Designing a minibinder against a phage integrase N-terminal domain-containing protein

The target is a phage integrase N-terminal domain-containing protein from Enterobacterales.

Target sequence, possibly a single domain of the protein: MGKLGGEMKALAKHCGGSHKTVNDRIHIVQRFDHHLRVLNVHIQRVAQIKVRYIESYIHERLAQGIGKRTLQNEMASLRAVLQQAGRKQVAEHEWLTNKSLGLAGASRSGTRQAITPEHYHHVLETARMKD

Starting minibinder: MSDKEIAKEYGEKMNDLLDNAKDKKLRRKQAFKIARELKEKVGPKKAEKYFKKIEKLEKKKGGKRTLFQAKKIFDQLVNELKSQ

Predicted complex (target, then binder):
């Protein structure tokens, strides 16, 4: 875990909530830090986090088939960490709303299914043809 | 101006656009325009497979995710040009 990941973990612990909520938040910030490392984004401080890094993370997770409700929860954790760090302008940026990130329309039912590769491919093909 | 210097310039131009654009649709349009301008300046044959991937992503419909997929490929392209 790099210096950025360590700072985010400390902030995640200070945002409050249950043990489960804190633990989930820690895992989320560690995954975000790893995403930046894979992309060779070598920032060291939360103060250097940009809106486009978070957009990149969410869009990569969507491409991996992660569900919209899960990513809404991940965004809530990232916003909490950013707010704890005094980065409200990033946390509340208009392009990081659920709507702007394409996360609107998550199911309300208690039943959730992961998006399969075939389902993901089919959704993309259908959207292309309708235009 | 060498392809390496051009690639560095366009890498910075792309990051500046993504950070400072005020309209999300215009940001996407201008990002793909920057990639096309780089292709014109270095020639379409240099790093051809990267340009083809970016062009396919621009044409995909219904996917807001294609900008950041294209950005990832664009960064690989810039790094390839800078290493030559």
């Amino acid at each position: 875990m790099g210096k950025l990941g360590g700072e985010m973990k400390a902030l995640a612990k200070h945002c409050g909530g249950s043990h489960k909520t804190v633990n989930d938040r820690i895992h989320i910030v560690q995954r975000f830090d790893h995403h930046l490392r894979v992309l060779n984004v070598h920032i060291q401080r939360v103060a250097q986090i940009k809106v486009r890094y978070i957009e990149s993370y969410i869009h990569e997770r969507l491409a991996q088939g992660i569900g919209k409700r899960t990513l809404q929860n991940e965004m809530a954790s990232l916003r909490a960490v950013l707010q704890q760090a005094g980065r409200k302008q990033v946390a509340e940026h208009e392009w990081l709303t659920n709507k702007s990130l394409g996360l609107a329309g998550a199911s309300r039912s208690g039943t959730r299914q992961a998006i399969t590769p075939e389902h993901y491919h089919h959704v993309l093909e259908t959207a292309r043809m309708k235009d | 101006m060498s392809d390496k210097e051009i690639a560095k310039e366009y890498g910075e131009k792309m990051n500046d656009l993504l950070d400072n654009a005020k309209d999300k649709k215009l940001r996407r349009k201008q990002a793909f325009k920057i990639a096309r301008e780089l292709k014109e300046k270095v020639g379409p044959k240099k790093a051809e497979k990267y340009f083809k991937k970016i062009e396919k992503l621009e044409k995909k419909k219904g996917g807001k995710r294609t900008l950041f997929q294209a950005k990832k490929i664009f960064d690989q392209l810039v790094n390839e040009l800078k290493s030559q």

Every structure and binding outcome described here is computed rather than measured.

The first variant makes two swaps in the binder, D to P at position 19 and F to Y at position 68. The predicted effect is strongly negative. In the starting design, D19 forms salt bridges with target K50 and R52, while F68 rests against target R52, E55, S56 and H59. The variant cannot be placed reliably on the target. Proline removes the charge and may distort the first helix, and tyrosine adds a hydroxyl to a packed surface, so either could be responsible.

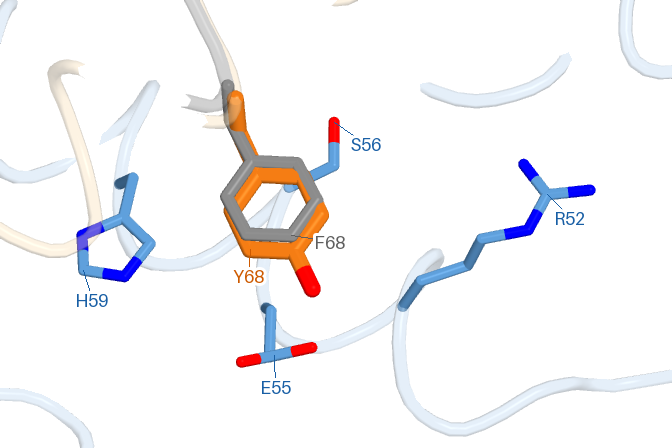
F to Y at position 68, overlaid on the earlier pose, with the old side chain gray, the new one orange and target R52, E55, S56 and H59 blue. In every panel, a dashed line is a polar contact in that particular model; some don't hold up in repeat predictions, and the text doesn't count them.

Swapping K to D at position 22 and R to E at position 27 of the starting design gives a large predicted loss. Binder K22, in a loop, only grazes target W95, but R27 in the second helix lies against that ring and pairs with target E55. No dependable complex emerges after the swaps. Repulsion between the new glutamate and E55 is a plausible cause, though the two changes are not separated.

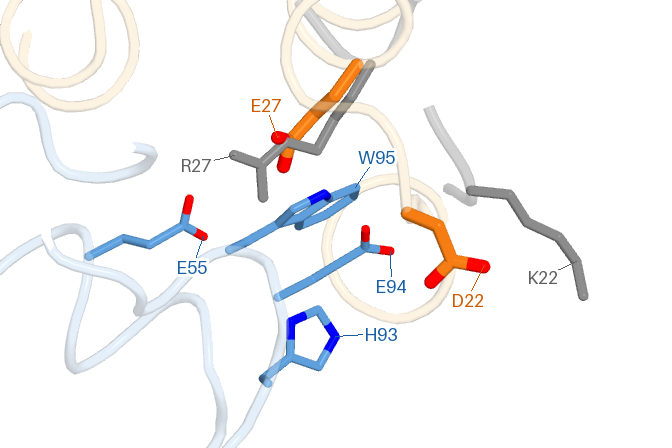
R to E at position 27 and K to D at position 22, overlaid on the earlier pose, with target E55, H93, E94 and W95.

With D to R at position 19 and K to R at position 71, the binder is predicted to bind far more weakly. Its placement becomes uncertain. Position 71 keeps its positive charge near target R52, whereas position 19 reverses its charge beside target K50 and R52. Turning attraction into repulsion there seems the likelier source of harm.

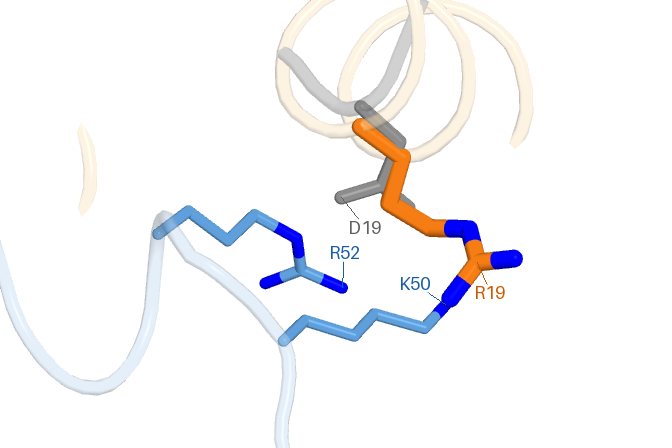
D to R at position 19, overlaid on the earlier pose, with target K50 and R52.

L to W at position 18 makes a much poorer predicted binder. From the first helix, both side chains touch target R52, but in the variant binder F68 loses contact with target R52 and S56. Binder K64 gains hydrogen bonds to the backbone of target K99 and S100, evidently without compensating. The bulky indole may shift how the helices sit.

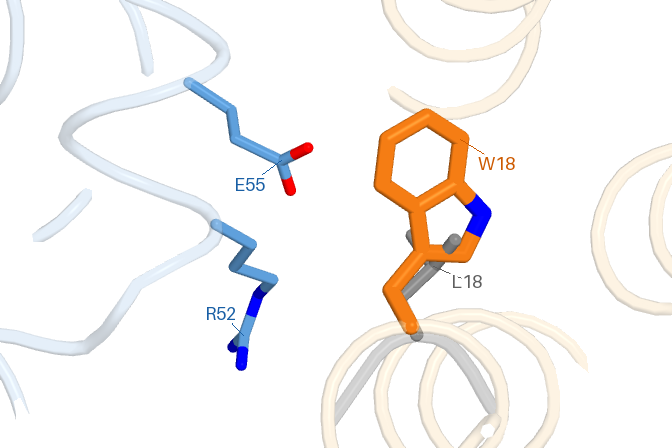
L to W at position 18, with target R52 and E55.

The swap of K to R at position 61 leaves the modelled interaction about the same. This loop position makes no lasting contact with the target as either residue, so the starting design remains the best design so far.

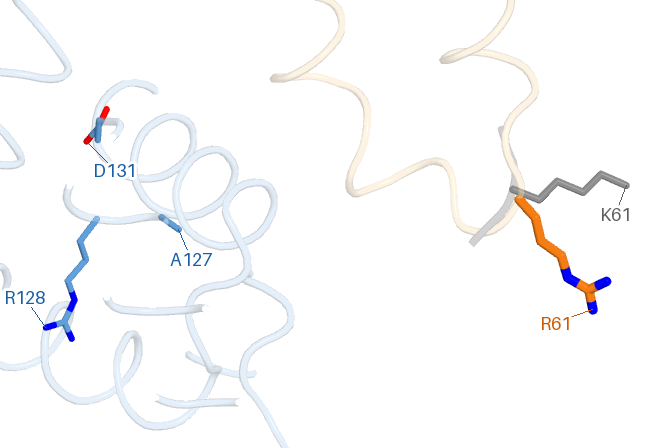
K to R at position 61, with target A127, R128 and D131.

For K to H at position 61, the predicted effect is neutral. Histidine also finds no steady partner. Binder K64 picks up packing and a backbone hydrogen bond at target S100, but with no evident benefit, and the swap is not kept.

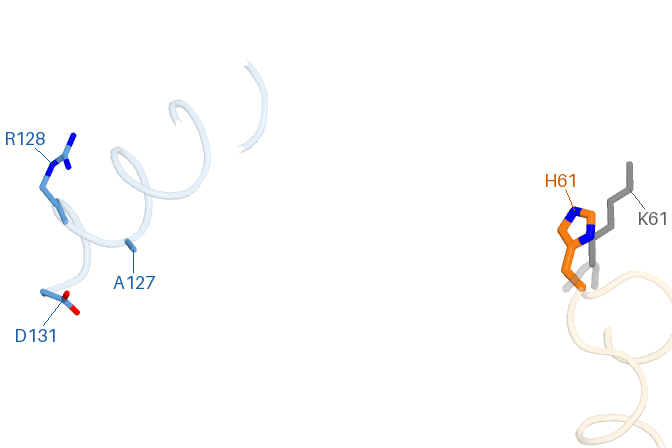
K to H at position 61, with target A127, R128 and D131.

F to W at position 68 brings a predicted gain. From the fourth helix, tryptophan meets the same target residues as phenylalanine: R52, E55, S56 and H59. Its larger ring may cover that helical surface more fully, outweighing the loss of packing between binder D19 and target K50. This variant becomes the best design so far.

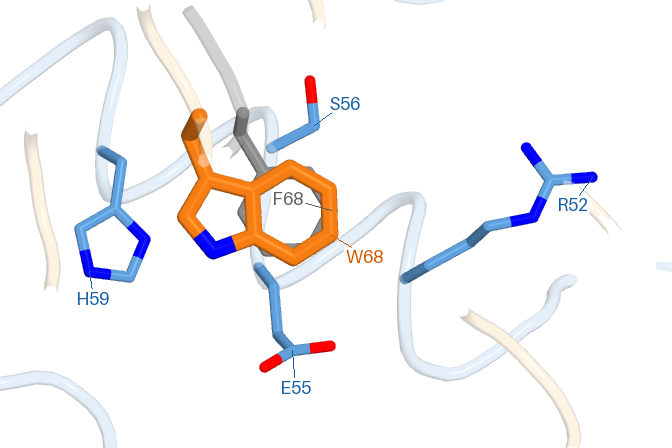
F to W at position 68, with target R52, E55, S56 and H59.

On that background, K to R at position 64 makes little predicted difference. The lysine, in the fourth helix, donates hydrogen bonds to the backbone of target K99 and S100. Arginine preserves them and also leans on target H59 and G102. Added contacts need not improve a design, and lysine stays.

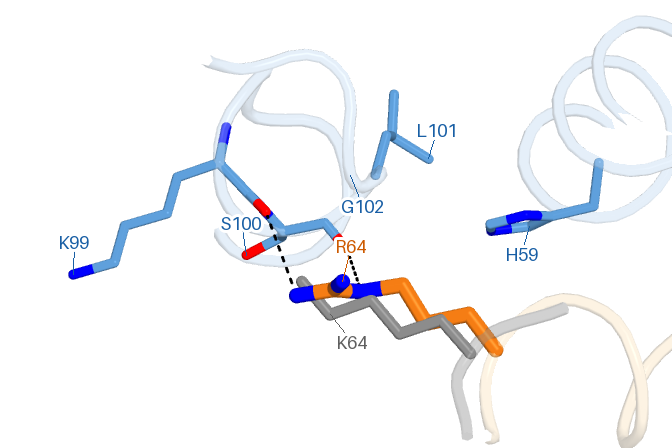
K to R at position 64, with target H59, K99, S100, L101 and G102.

The next variant combines N to D at position 15 with R to H at position 27, and the modelled interaction gets much weaker. Binder N15 had rested against target R52, and R27 had engaged target E55 and W95; now no convincing arrangement is found. Histidine is shorter than arginine and mostly uncharged, so it probably cannot sustain the salt bridge, although the swap at position 15 may contribute.

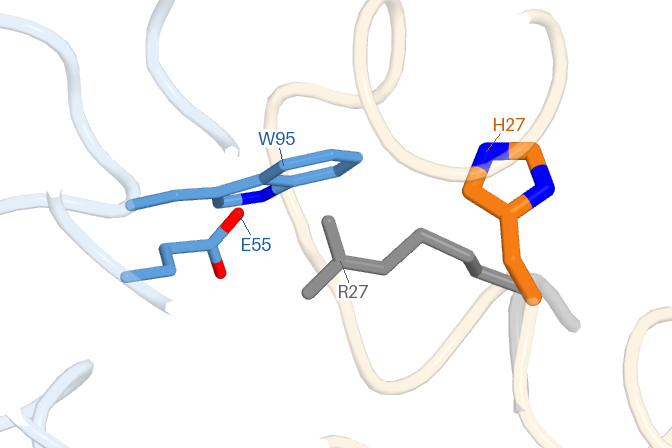
R to H at position 27, overlaid on the earlier pose, with target E55 and W95.

Changing L to R at position 18 has a strongly negative predicted effect. Leucine offers a nonpolar surface to target R52, whereas arginine would bring a longer side chain and a like charge. That mismatch may explain why the variant has no reliable docking position.

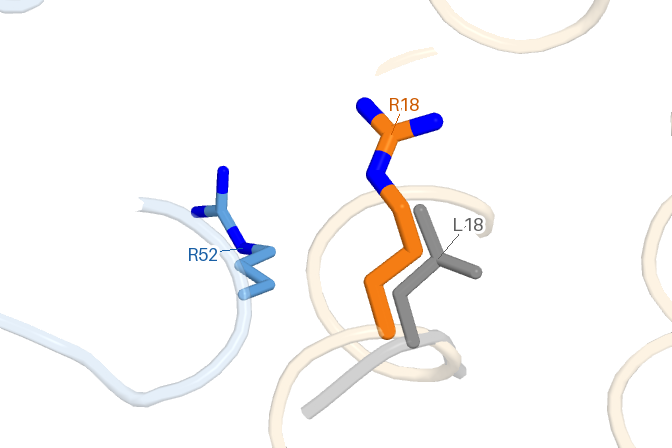
L to R at position 18, overlaid on the earlier pose, with target R52.

A variant with W to N at position 68 is predicted to bind far more weakly. Tryptophan spans the target helix from R52 to H59, and with asparagine the complex is no longer well defined. A small polar amide presumably cannot replace a broad aromatic face.

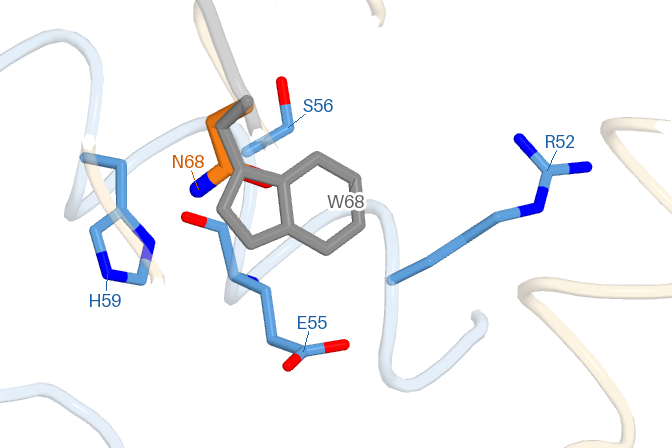
W to N at position 68, overlaid on the earlier pose, with target R52, E55, S56 and H59.

A to K at position 21 produces a large predicted loss. This loop residue only brushes target W95 both before and after the swap, so the contacts do not explain the result.

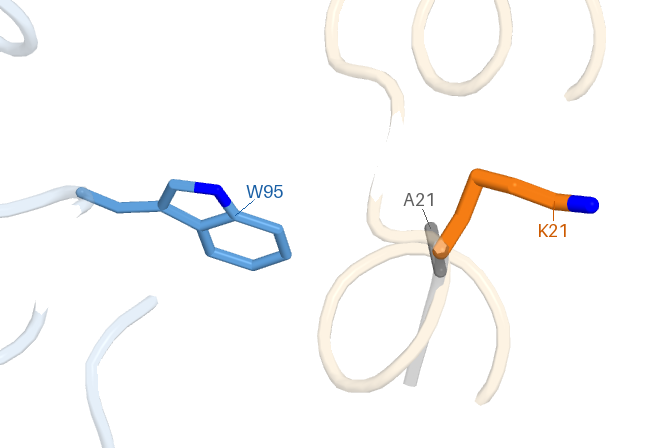
A to K at position 21, with target W95.

With K to M at position 24, the modelled interaction gets stronger. In the best design so far, this second-helix lysine lies against target W95, forms a salt bridge with target E55 and donates a hydrogen bond to the backbone of target S100. Methionine retains only the W95 contact, and binder R65 stops touching target L62. A flexible nonpolar side chain may suit the indole better and avoid the cost of stripping water from a charge. M24 is carried forward alongside W68.

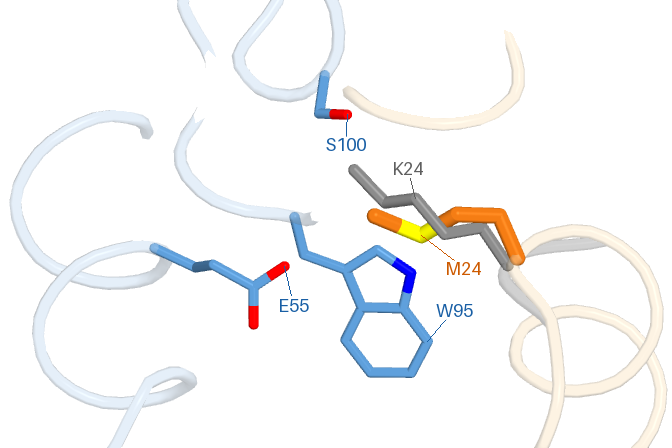
K to M at position 24, with target E55, W95 and S100.

Swapping N to Q at position 15 yields a much poorer predicted binder. Both amides sit against target R52 from the first helix, so the contacts offer no explanation. The extra methylene may simply fit badly there.

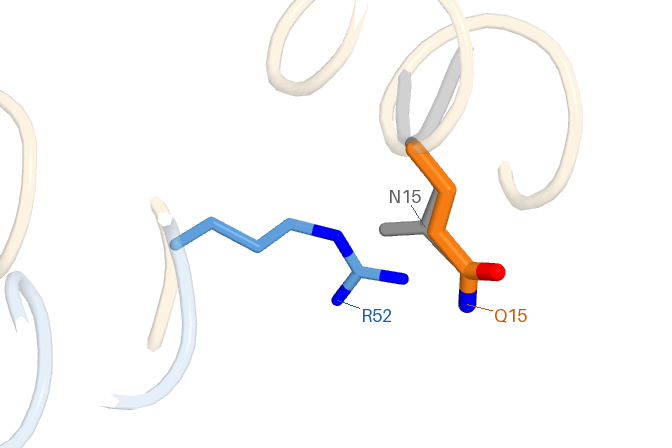
N to Q at position 15, with the old binder overlaid on the new pose beside target R52.

D to G at position 19 together with K to R at position 64 gives a large predicted loss. Before the swaps, D19 pairs with target K50 and R52 and K64 bonds to the backbone of target K99 and S100; afterwards the binder has no trustworthy placement. Since arginine at position 64 was neutral earlier, suspicion falls on glycine, which removes the carboxylate and tends to loosen helices.

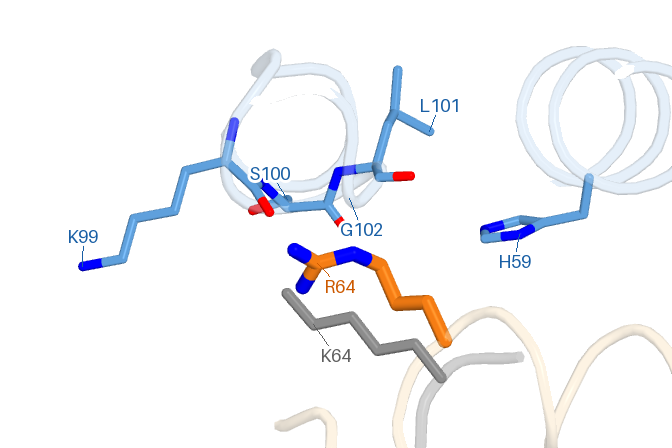
K to R at position 64, overlaid on the earlier pose, with target H59, K99, S100, L101 and G102.

A variant carrying K to S at position 64 and W to F at position 68 is predicted to bind more tightly. Serine gives up lysine's contacts with target K99 and S100 and instead forms a hydrogen bond with target H59. Phenylalanine touches the same residues as tryptophan. Because tryptophan was preferred earlier, serine may drive the gain, or the two smaller residues may fit well together; neither is tested alone on this background. Both swaps enter the best design so far.

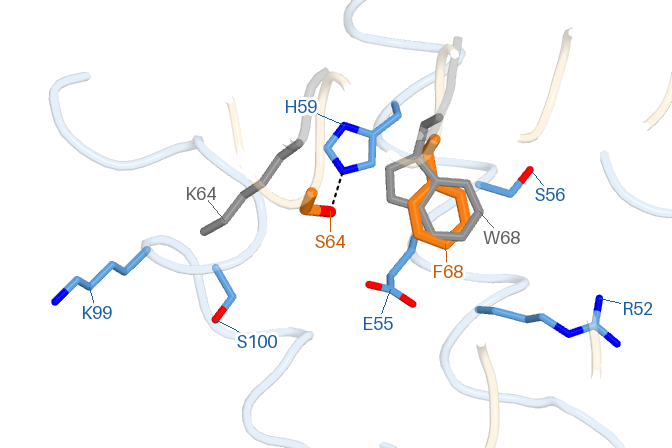
W to F at position 68 and K to S at position 64, with target R52, E55, S56, H59, K99 and S100.

For D to Q at position 19, the predicted effect is strongly negative. Neutral glutamine cannot form aspartate's salt bridges with target K50 and R52, and no clear binding mode remains. As glutamine is comfortable in helices, this lone swap suggests that the negative charge itself matters, in keeping with the proline, arginine and glycine variants.

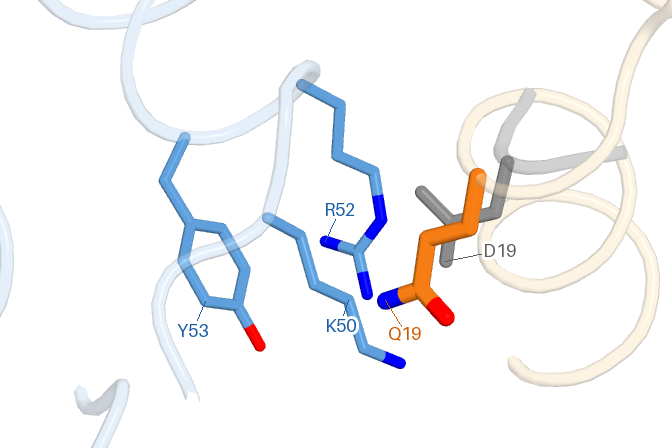
D to Q at position 19, overlaid on the earlier pose, with target K50, R52 and Y53.

F to I at position 68 makes the modelled interaction weaker, though less drastically than asparagine did. Isoleucine still reaches target E55, S56 and H59 but misses R52, and a new hydrogen bond from binder S64 to the backbone of target S100 does not make up for it. The reach of a flat ring seems to matter as well as hydrophobicity, and phenylalanine stays.

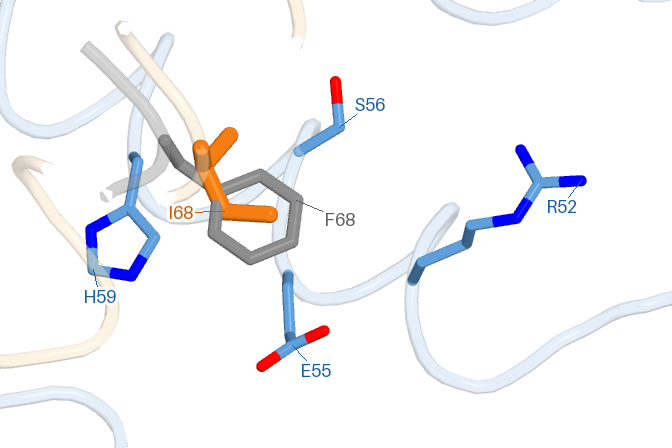
F to I at position 68, with target R52, E55, S56 and H59.

The best design overall differs from the start by K to M at position 24 and K to S at position 64, with position 68 back at phenylalanine. It is a far better predicted binder than the starting design, and its interface is modelled with confidence.

Final minibinder: MSDKEIAKEYGEKMNDLLDNAKDMKLRRKQAFKIARELKEKVGPKKAEKYFKKIEKLEKKKGGSRTLFQAKKIFDQLVNELKSQ

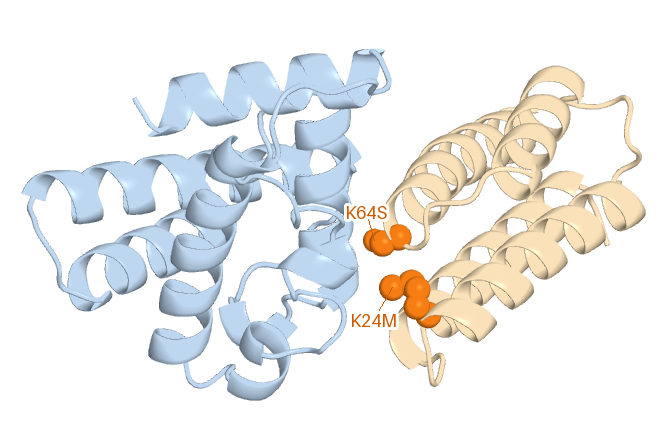
The final complex, with the target pale blue, the binder pale orange and the side chains that differ from the start as orange spheres.

Against this target, the predictions favor matched charges around an aromatic contact. Binder position 19 calls for aspartate facing target K50 and R52. Position 27 appears to need arginine against target E55 and W95, although it was only changed alongside other swaps. Position 68 does best with phenylalanine or tryptophan lying across target R52, E55, S56 and H59. Methionine is favored over lysine at position 24 beside target W95, and serine at position 64, paired with F68, suits target H59. In the final model, binder R65 also rests on target H59 and binder K72 forms a salt bridge with target E60, but neither was varied.

The predictions also favor keeping binder N15, L18 and A21, where every larger replacement tried brings a large modelled loss. They argue against removing or reversing the charges at positions 19 and 27 and against giving up the ring at position 68, while the swaps at position 61, which has no steady target contact, offer nothing.